# Editing a minibinder against a vanillate O-demethylase oxygenase-like protein

The target is a vanillate O-demethylase oxygenase-like C-terminal catalytic domain-containing protein from Chloroflexota.

Target sequence: MPGFELLDDRAYKVLRAGPYRVKASGPRIVENFLDVGHFPFVHEGILGDRARPEIADYETTTDSNGVLATGVKVFQPDPYATGHGSVVTYTYRVHRPLSASFIKHGEHSFGMLLSVTPHDPVDSSAWMWMAMNYEPESPMVEFQDRIFAQDRPILESQRPELLPLDLQAELHLRSDRTAIAYRRWLREIGVRTGTA

Starting minibinder: MSRLEKLIKIIEKIIDILIELANKFGNSSGNKDKYRYIMYLLYRLKKLYYALRTGGDEFSPEERKKIIIEMFKIIVEIIKLLKER

A model of the two together, with the target as the first chain:
Amino acid sequence: MPGFELLDDRAYKVLRAGPYRVKASGPRIVENFLDVGHFPFVHEGILGDRARPEIADYETTTDSNGVLATGVKVFQPDPYATGHGSVVTYTYRVHRPLSASFIKHGEHSFGMLLSVTPHDPVDSSAWMWMAMNYEPESPMVEFQDRIFAQDRPILESQRPELLPLDLQAELHLRSDRTAIAYRRWLREIGVRTGTA
Amino acid sequence: MSRLEKLIKIIEKIIDILIELANKFGNSSGNKDKYRYIMYLLYRLKKLYYALRTGGDEFSPEERKKIIIEMFKIIVEIIKLLKER
Repeated sequence: MPGFELLDDRAYKVLRAGPYRVKASGPRIVENFLDVGHFPFVHEGILGDRARPEIADYETTTDSNGVLATGVKVFQPDPYATGHGSVVTYTYRVHRPLSASFIKHGEHSFGMLLSVTPHDPVDSSAWMWMAMNYEPESPMVEFQDRIFAQDRPILESQRPELLPLDLQAELHLRSDRTAIAYRRWLREIGVRTGTA
Repeated sequence: MSRLEKLIKIIEKIIDILIELANKFGNSSGNKDKYRYIMYLLYRLKKLYYALRTGGDEFSPEERKKIIIEMFKIIVEIIKLLKER
């Protein structure tokens, strides 16, 4: 799979989470998936620690094939569903307008592919494939279900519901580098579905 | 100090108060979804605050006004949510 080769790697166990039906536009779901900054606030004690909310600077690139964010370092209290906290490094990739992936590099390797199916402009299904090179201490699908349940009320409450591609419309901040790159890329390639 | 600097300091104090109130709400409320949404709004508010604090000259006067208006909209929404059950 271009943009997420872990699905084809025999060293990785693959599990599917979802589909999660959510009353949100596809681009909003993708942008939330790309946002590491909300982990300490929304996923406290799992993917983030409120005592360590800062995200160190990282690299983003955009080309005709999409968006790549590398070197995204985060301390996570439970990054692998093993009960152990560590610093992990994310690589984020967007290669299609309604699909994105990441790989966490650290003690283990864990990746996820997001694919969003829009049913209506603000009603979508999120499909998530997880790939891991280890055996977790708890059921991974249930772990991911809990994490997504924390995001659902955020996604359904965001306004405007369609993702604004004019960066001044939501007063974008330089700290949101991956989200800015994603919106710019969508504008450049002319995506209209789920955007404003 | 300038009017902008005075306003930023006032907003900083409001943010500190709202964090304290949100923590008290989270400790006493069984509504975990509302608590998480309030925390997400605080996350957005802190981002806007740091943008004004660190990047003031990079924004036009119109852009700075929009940021401040958005910050107060978020503050009002958090207060409204904290007042509900």

All structures and binding outcomes here are computed by a model, not measured.

## Y40L and I67T

The candidate with Y40L and I67T is a far poorer predicted binder than the starting design. Y40, on the binder's second helix, lies against the target's H38, V42 and I154 and hydrogen-bonds to Q158, while I67, on the third helix, rests on target L171. The model cannot place the edited binder reliably. Leucine lacks tyrosine's ring and hydroxyl, and threonine is smaller and more polar than isoleucine, so either edit could be responsible.

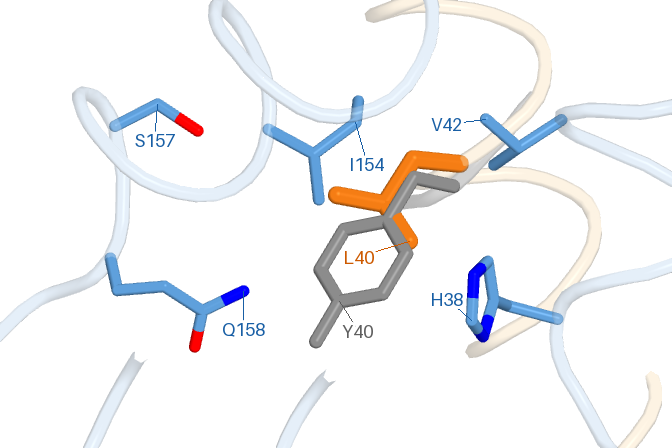
Y40L beside target H38, V42, I154, S157 and Q158, with the old side chain in gray, the new one in orange and the target's residues in blue. These views use one predicted model apiece and draw its polar contacts as dashes; the description keeps to bonds found in a majority of the models.

## G55M and E58Q

With G55M and E58Q, computed binding is about the same. Both sit in a binder loop: methionine reaches target H172 where glycine had no stable partner, while glutamine gives up the glutamate's salt bridge to target R174. The pose also shifts, with binder Y50 meeting target L173 as A51 leaves it, and binder I67 moving from target L171 to A169. Gains and losses may simply cancel. The starting design remains the running best.

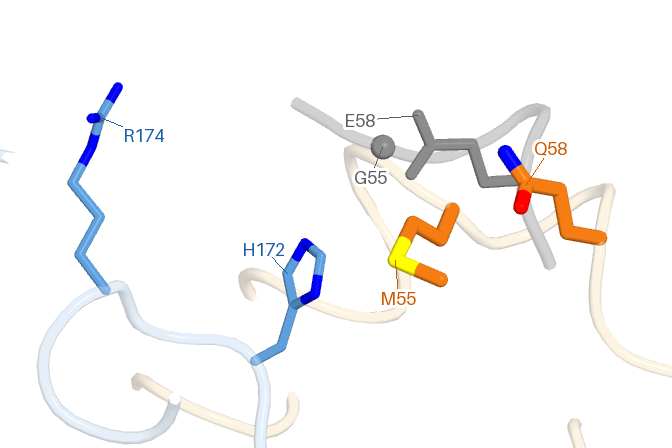
G55M and E58Q with target H172 and R174.

## R36W

R36W is disfavored by the calculation. The arginine, on the second helix, leans against target Q150, but the tryptophan candidate has no dependable placement from which to read contacts. A broad, rigid indole may fit poorly where a slender, flexible chain lay.

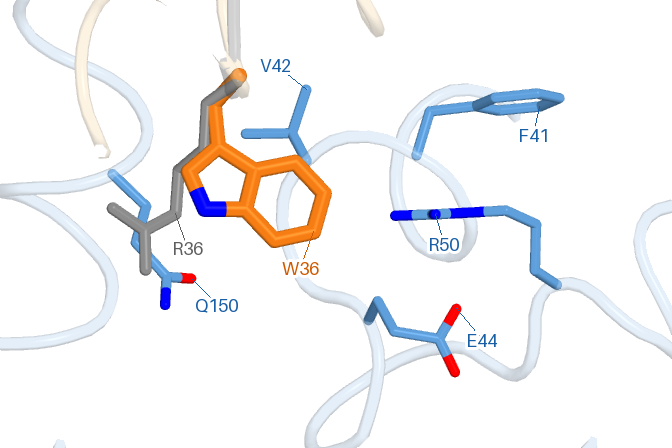
R36W laid onto the earlier design's pose, with target F41, V42, E44, R50 and Q150.

## Y40V and E63D

Combining Y40V with E63D makes the modelled interaction much weaker, and the binder's position is again uncertain. E63, on the third helix, has no persistent contact with the target, so suspicion falls on the loss of Y40. Neither leucine nor valine seems likely to span target H38, V42 and I154 as the ring does, although neither is tested alone.

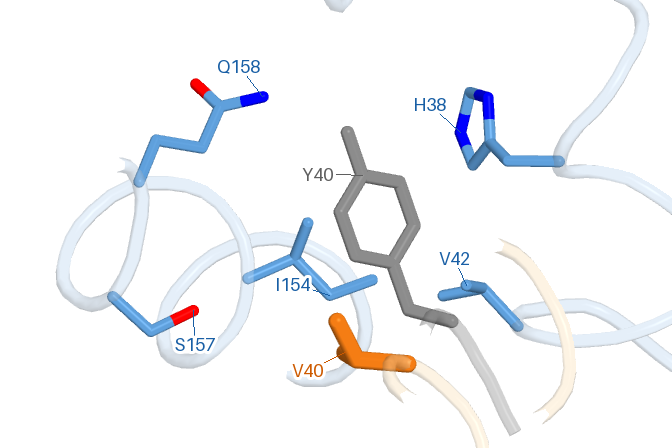
Y40V with target H38, V42, I154, S157 and Q158.

## M39Y and K46Y

M39Y with K46Y comes out far ahead in the prediction. Both lie on the second helix, facing target F41. M39 only grazes the target's F41 and R50, whereas Y39 settles against both. K46 already meets F41, but Y46 also covers target P53 and E54 and hydrogen-bonds to E54. Tyrosine plausibly suits this patch because its ring can lie against phenylalanine, proline or arginine while its hydroxyl finds a polar partner.

Elsewhere, binder N23 gains a hydrogen bond to target R50, binder R36 one to the backbone of target V42, and binder R53 a salt bridge to target E54. The binder's K47 leaves target L173, and its E58 loses the bridge to R174. The credit cannot be divided between the edits, and both are carried into the new running best.

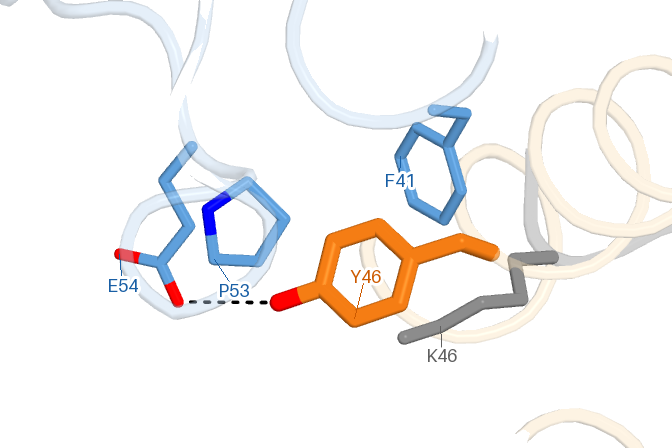
K46Y with target F41, P53 and E54.

## Y50F and I67Y

Computed binding goes down sharply with Y50F and I67Y. On the second helix, F50 touches target E54 just as Y50 does. Y67 keeps the isoleucine's contact with target L171, adds L173 and hydrogen-bonds to the backbone of H172, while binder R36 loses its bond to the backbone of target V42. These contacts do not explain so large a drop, and neither edit is kept.

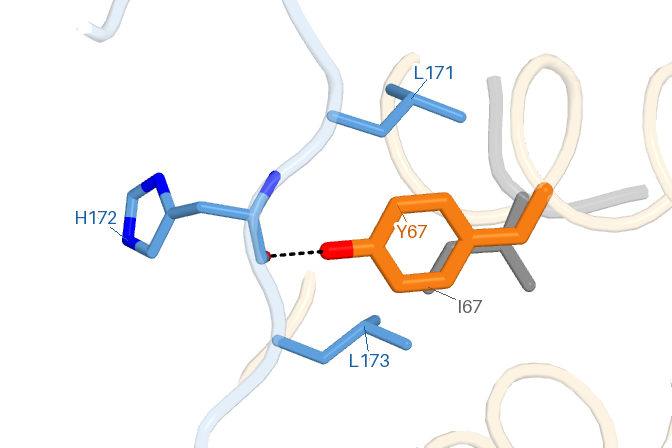
I67Y with target L171, H172 and L173.

## Y46I

Y46I alone is strongly disfavored by the calculation. The tyrosine spans target F41, P53 and E54, and with isoleucine the model no longer settles on a trustworthy arrangement. A short, β-branched side chain probably cannot cover that distance, and it offers E54 no hydrogen bond.

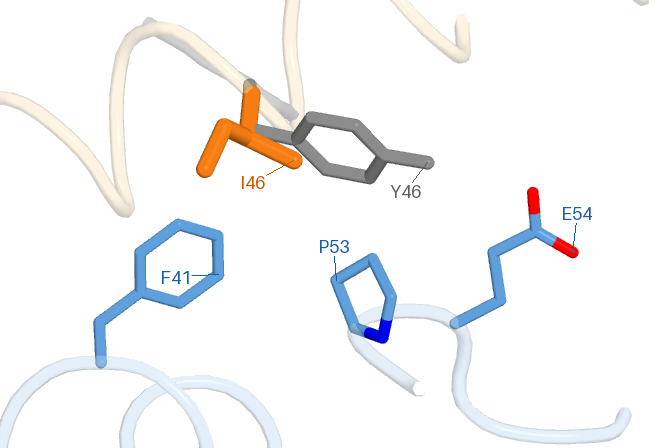
Y46I laid onto the earlier design's pose, with target F41, P53 and E54.

## Y37I

With Y37I, the modelled interaction gets stronger. In the running best, this second-helix tyrosine touches target S157; isoleucine keeps that contact and adds P153 on the same target helix. A compact aliphatic group may nestle against the proline more easily than a long aromatic one. The gain comes even though binder R36 loses its hydrogen bond to the backbone of target V42. I37 joins the running best.

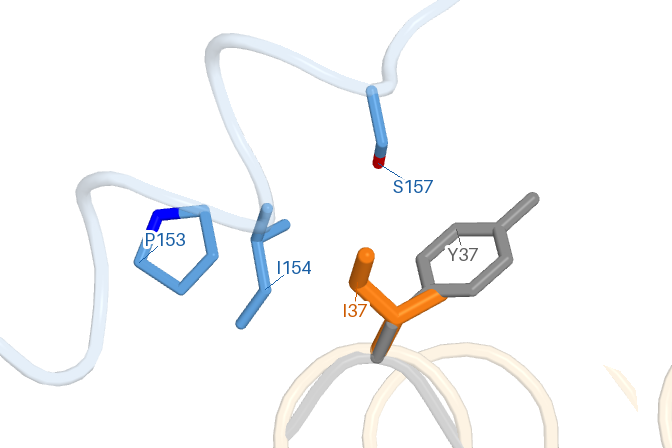
Y37I with target P153, I154 and S157.

## D33L and Y39N

The candidate carrying D33L and Y39N falls behind in the prediction. On the second helix, L33 touches target P153 just as the aspartate does. The visible change is at binder position 39, where tyrosine lies against target F41 and R50 and hydrogen-bonds to R50, but asparagine merely brushes them. Binder N23 loses its bond to R50 too. The missing ring is the likelier cause, though the pairing leaves that unproven.

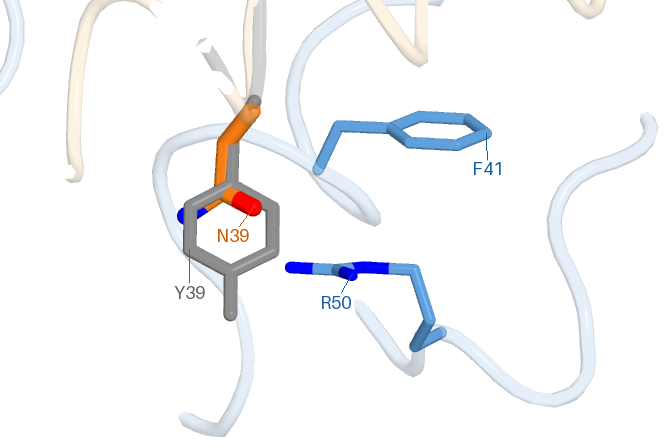
Y39N with target F41 and R50.

## G55D

G55D leaves computed binding essentially unchanged. The aspartate forms a salt bridge with target R174 from a loop position where glycine has no lasting contact. An ion pair at the rim may barely repay the cost of shedding water. As with the earlier methionine, a new contact here brings no clear predicted gain, and glycine stays.

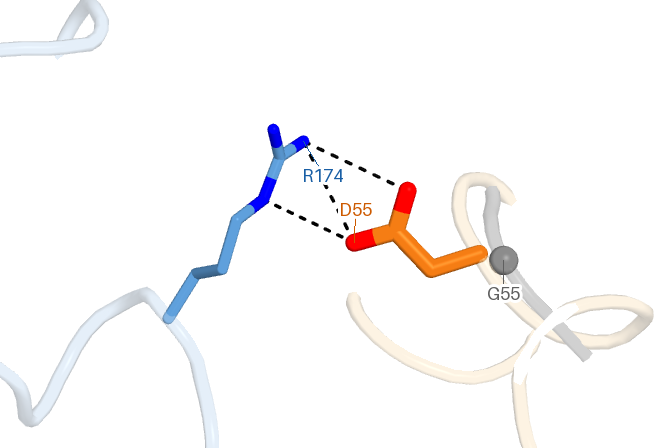
G55D with target R174.

## I19L

I19L comes out level with the running best. On the first helix, the isoleucine makes no consistent target contact, and leucine only skims target R50. Meanwhile F59, in a binder loop, loses touch with target L173. Both changes appear peripheral, and the edit is not retained.

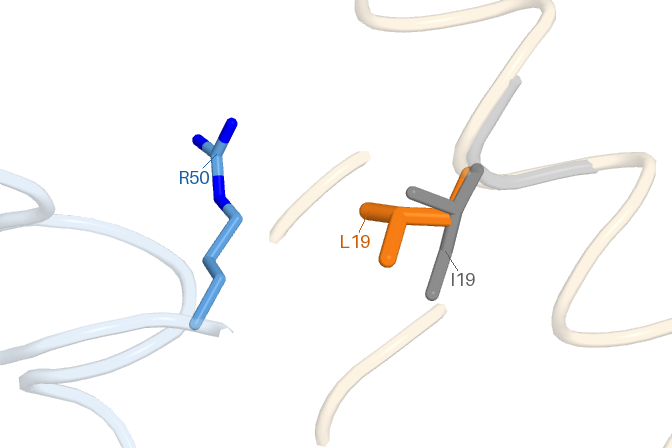
I19L with target R50.

## R36M and L42I

Together, R36M and L42I give a better predicted binder. M36 keeps the arginine's contacts with target Q150 and P153 and extends to I154. Methionine is flexible like arginine but uncharged, which may suit this partly hydrophobic surface while avoiding tryptophan's bulk. Further along the second helix, I42 sits against target F41, which leucine hardly reaches.

Binder Y46 loses its hydrogen bond and other contact with target E54, and binder F59 leaves target L173, but the added nonpolar contact seems to outweigh this. Either edit could supply the gain, and both enter the running best.

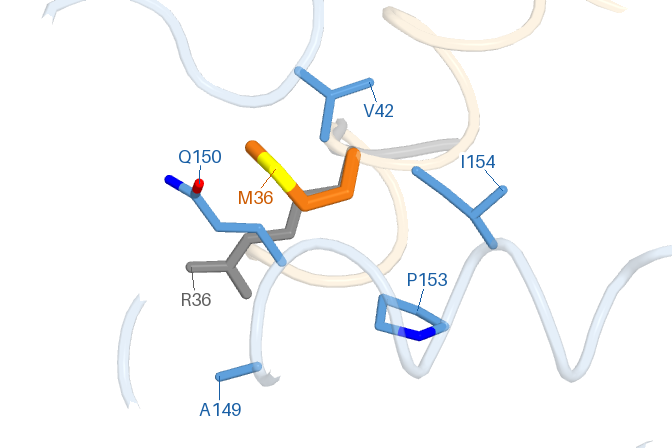
R36M with target V42, A149, Q150, P153 and I154.

## I19L on the M36 and I42 background

On this background, I19L again makes no appreciable difference to the prediction. The isoleucine now grazes target F41, whereas leucine rests against target R50, and binder Y46 recovers its contact and hydrogen bond with target E54. That bond's return without a gain suggests it is not the tyrosine's main contribution. I19 stays.

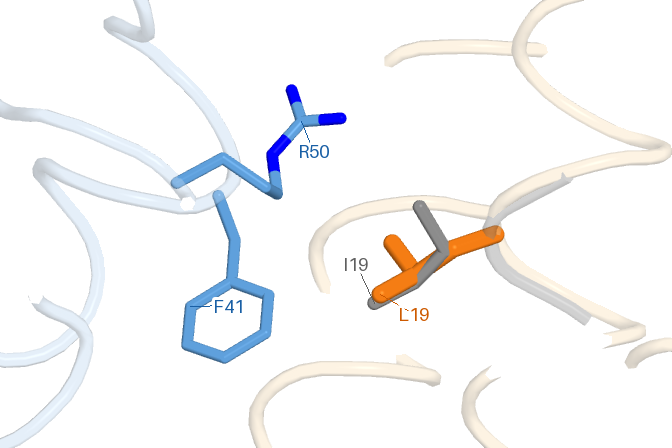
I19L with target F41 and R50.

## Y46L

The modelled interaction gets weaker with Y46L. Leucine holds on to target F41 but does not reach P53, and the binder's Y50 and R53 both lose target E54, the latter giving up a salt bridge. Taken with Y46I, this suggests that hydrophobicity alone is insufficient here. The ring probably matters because it links F41 to P53 and steadies this end of the helix, so Y46 is retained.

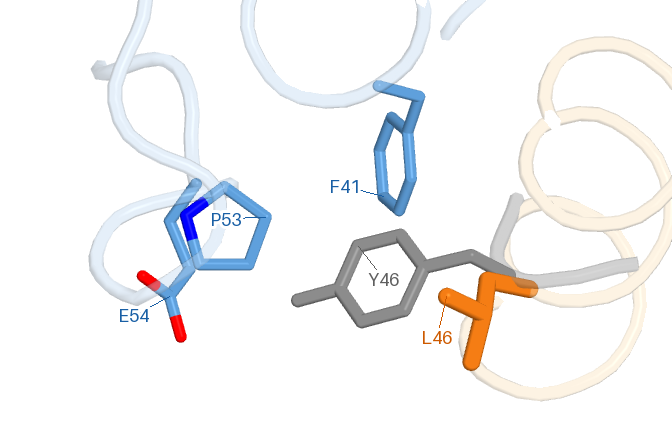
Y46L with target F41, P53 and E54.

## I8V and K66R

I8V with K66R is neither favored nor disfavored by the calculation. Binder position 8, on the first helix, has no regular target contact with either side chain. On the third helix, K66 forms a salt bridge with target E170, whereas arginine hydrogen-bonds to the backbone of A169 and leans on L171. This looks like an even exchange, and neither edit is carried forward.

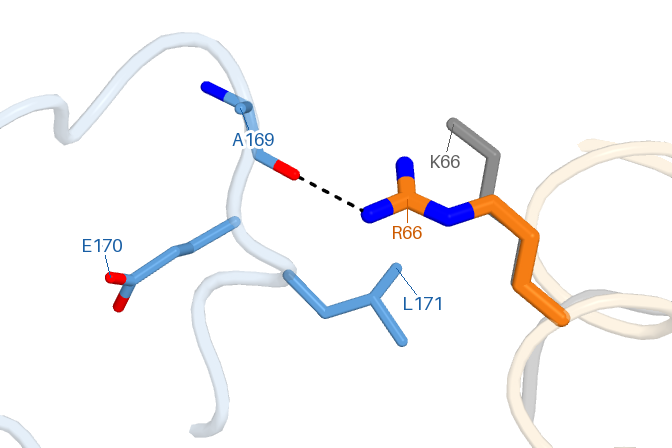
K66R with target A169, E170 and L171.

## The final design

The overall best carries R36M, Y37I, M39Y, L42I and K46Y, all on the second helix. It is a far better predicted binder than the start, and its interface is modelled with confidence.

Final sequence: MSRLEKLIKIIEKIIDILIELANKFGNSSGNKDKYMIIYYLIYRLYKLYYALRTGGDEFSPEERKKIIIEMFKIIVEIIKLLKER

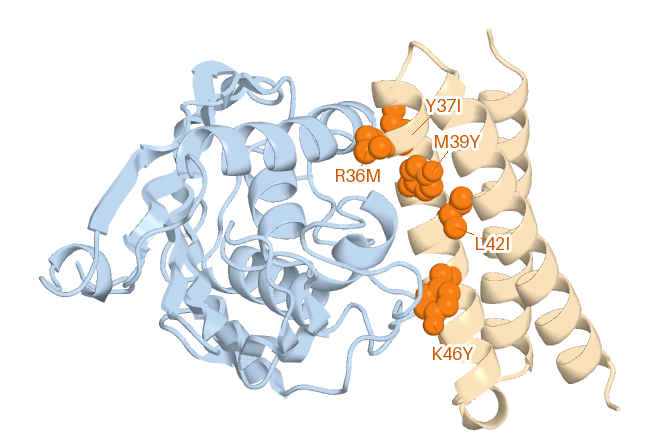
The final complex, with the target in pale blue, the binder in pale orange and the side chains that differ from the start as orange spheres.

## What this target wants

The predictions favor a binder whose second helix surrounds target F41 with tyrosines at positions 39 and 46 and an isoleucine at 42. Y39 also engages target R50, helped by binder N23, while Y46 extends to target P53. Binder Y40 covers target H38, V42 and I154. Binder Y43, never edited, lies against target G37, H38 and F41 and hydrogen-bonds to D35. Facing target Q150, P153, I154 and S157, the favored side chains are nonpolar and moderate in size: methionine at binder position 36 and isoleucine at 37.

Around this core, the binder's K47, R53 and K66 pair with the target's D176, E54 and E170, and the binder's F59, E63 and I67 meet target L171. Extra peripheral contacts from binder positions 19 and 55 bring no clear predicted benefit.

The calculations argue against tryptophan at binder position 36 and against leucine or isoleucine at 46. With less certainty, since those edits come in pairs, they also discourage shrinking Y39 or Y40, changing Y50 to phenylalanine, or replacing I67 with threonine or tyrosine.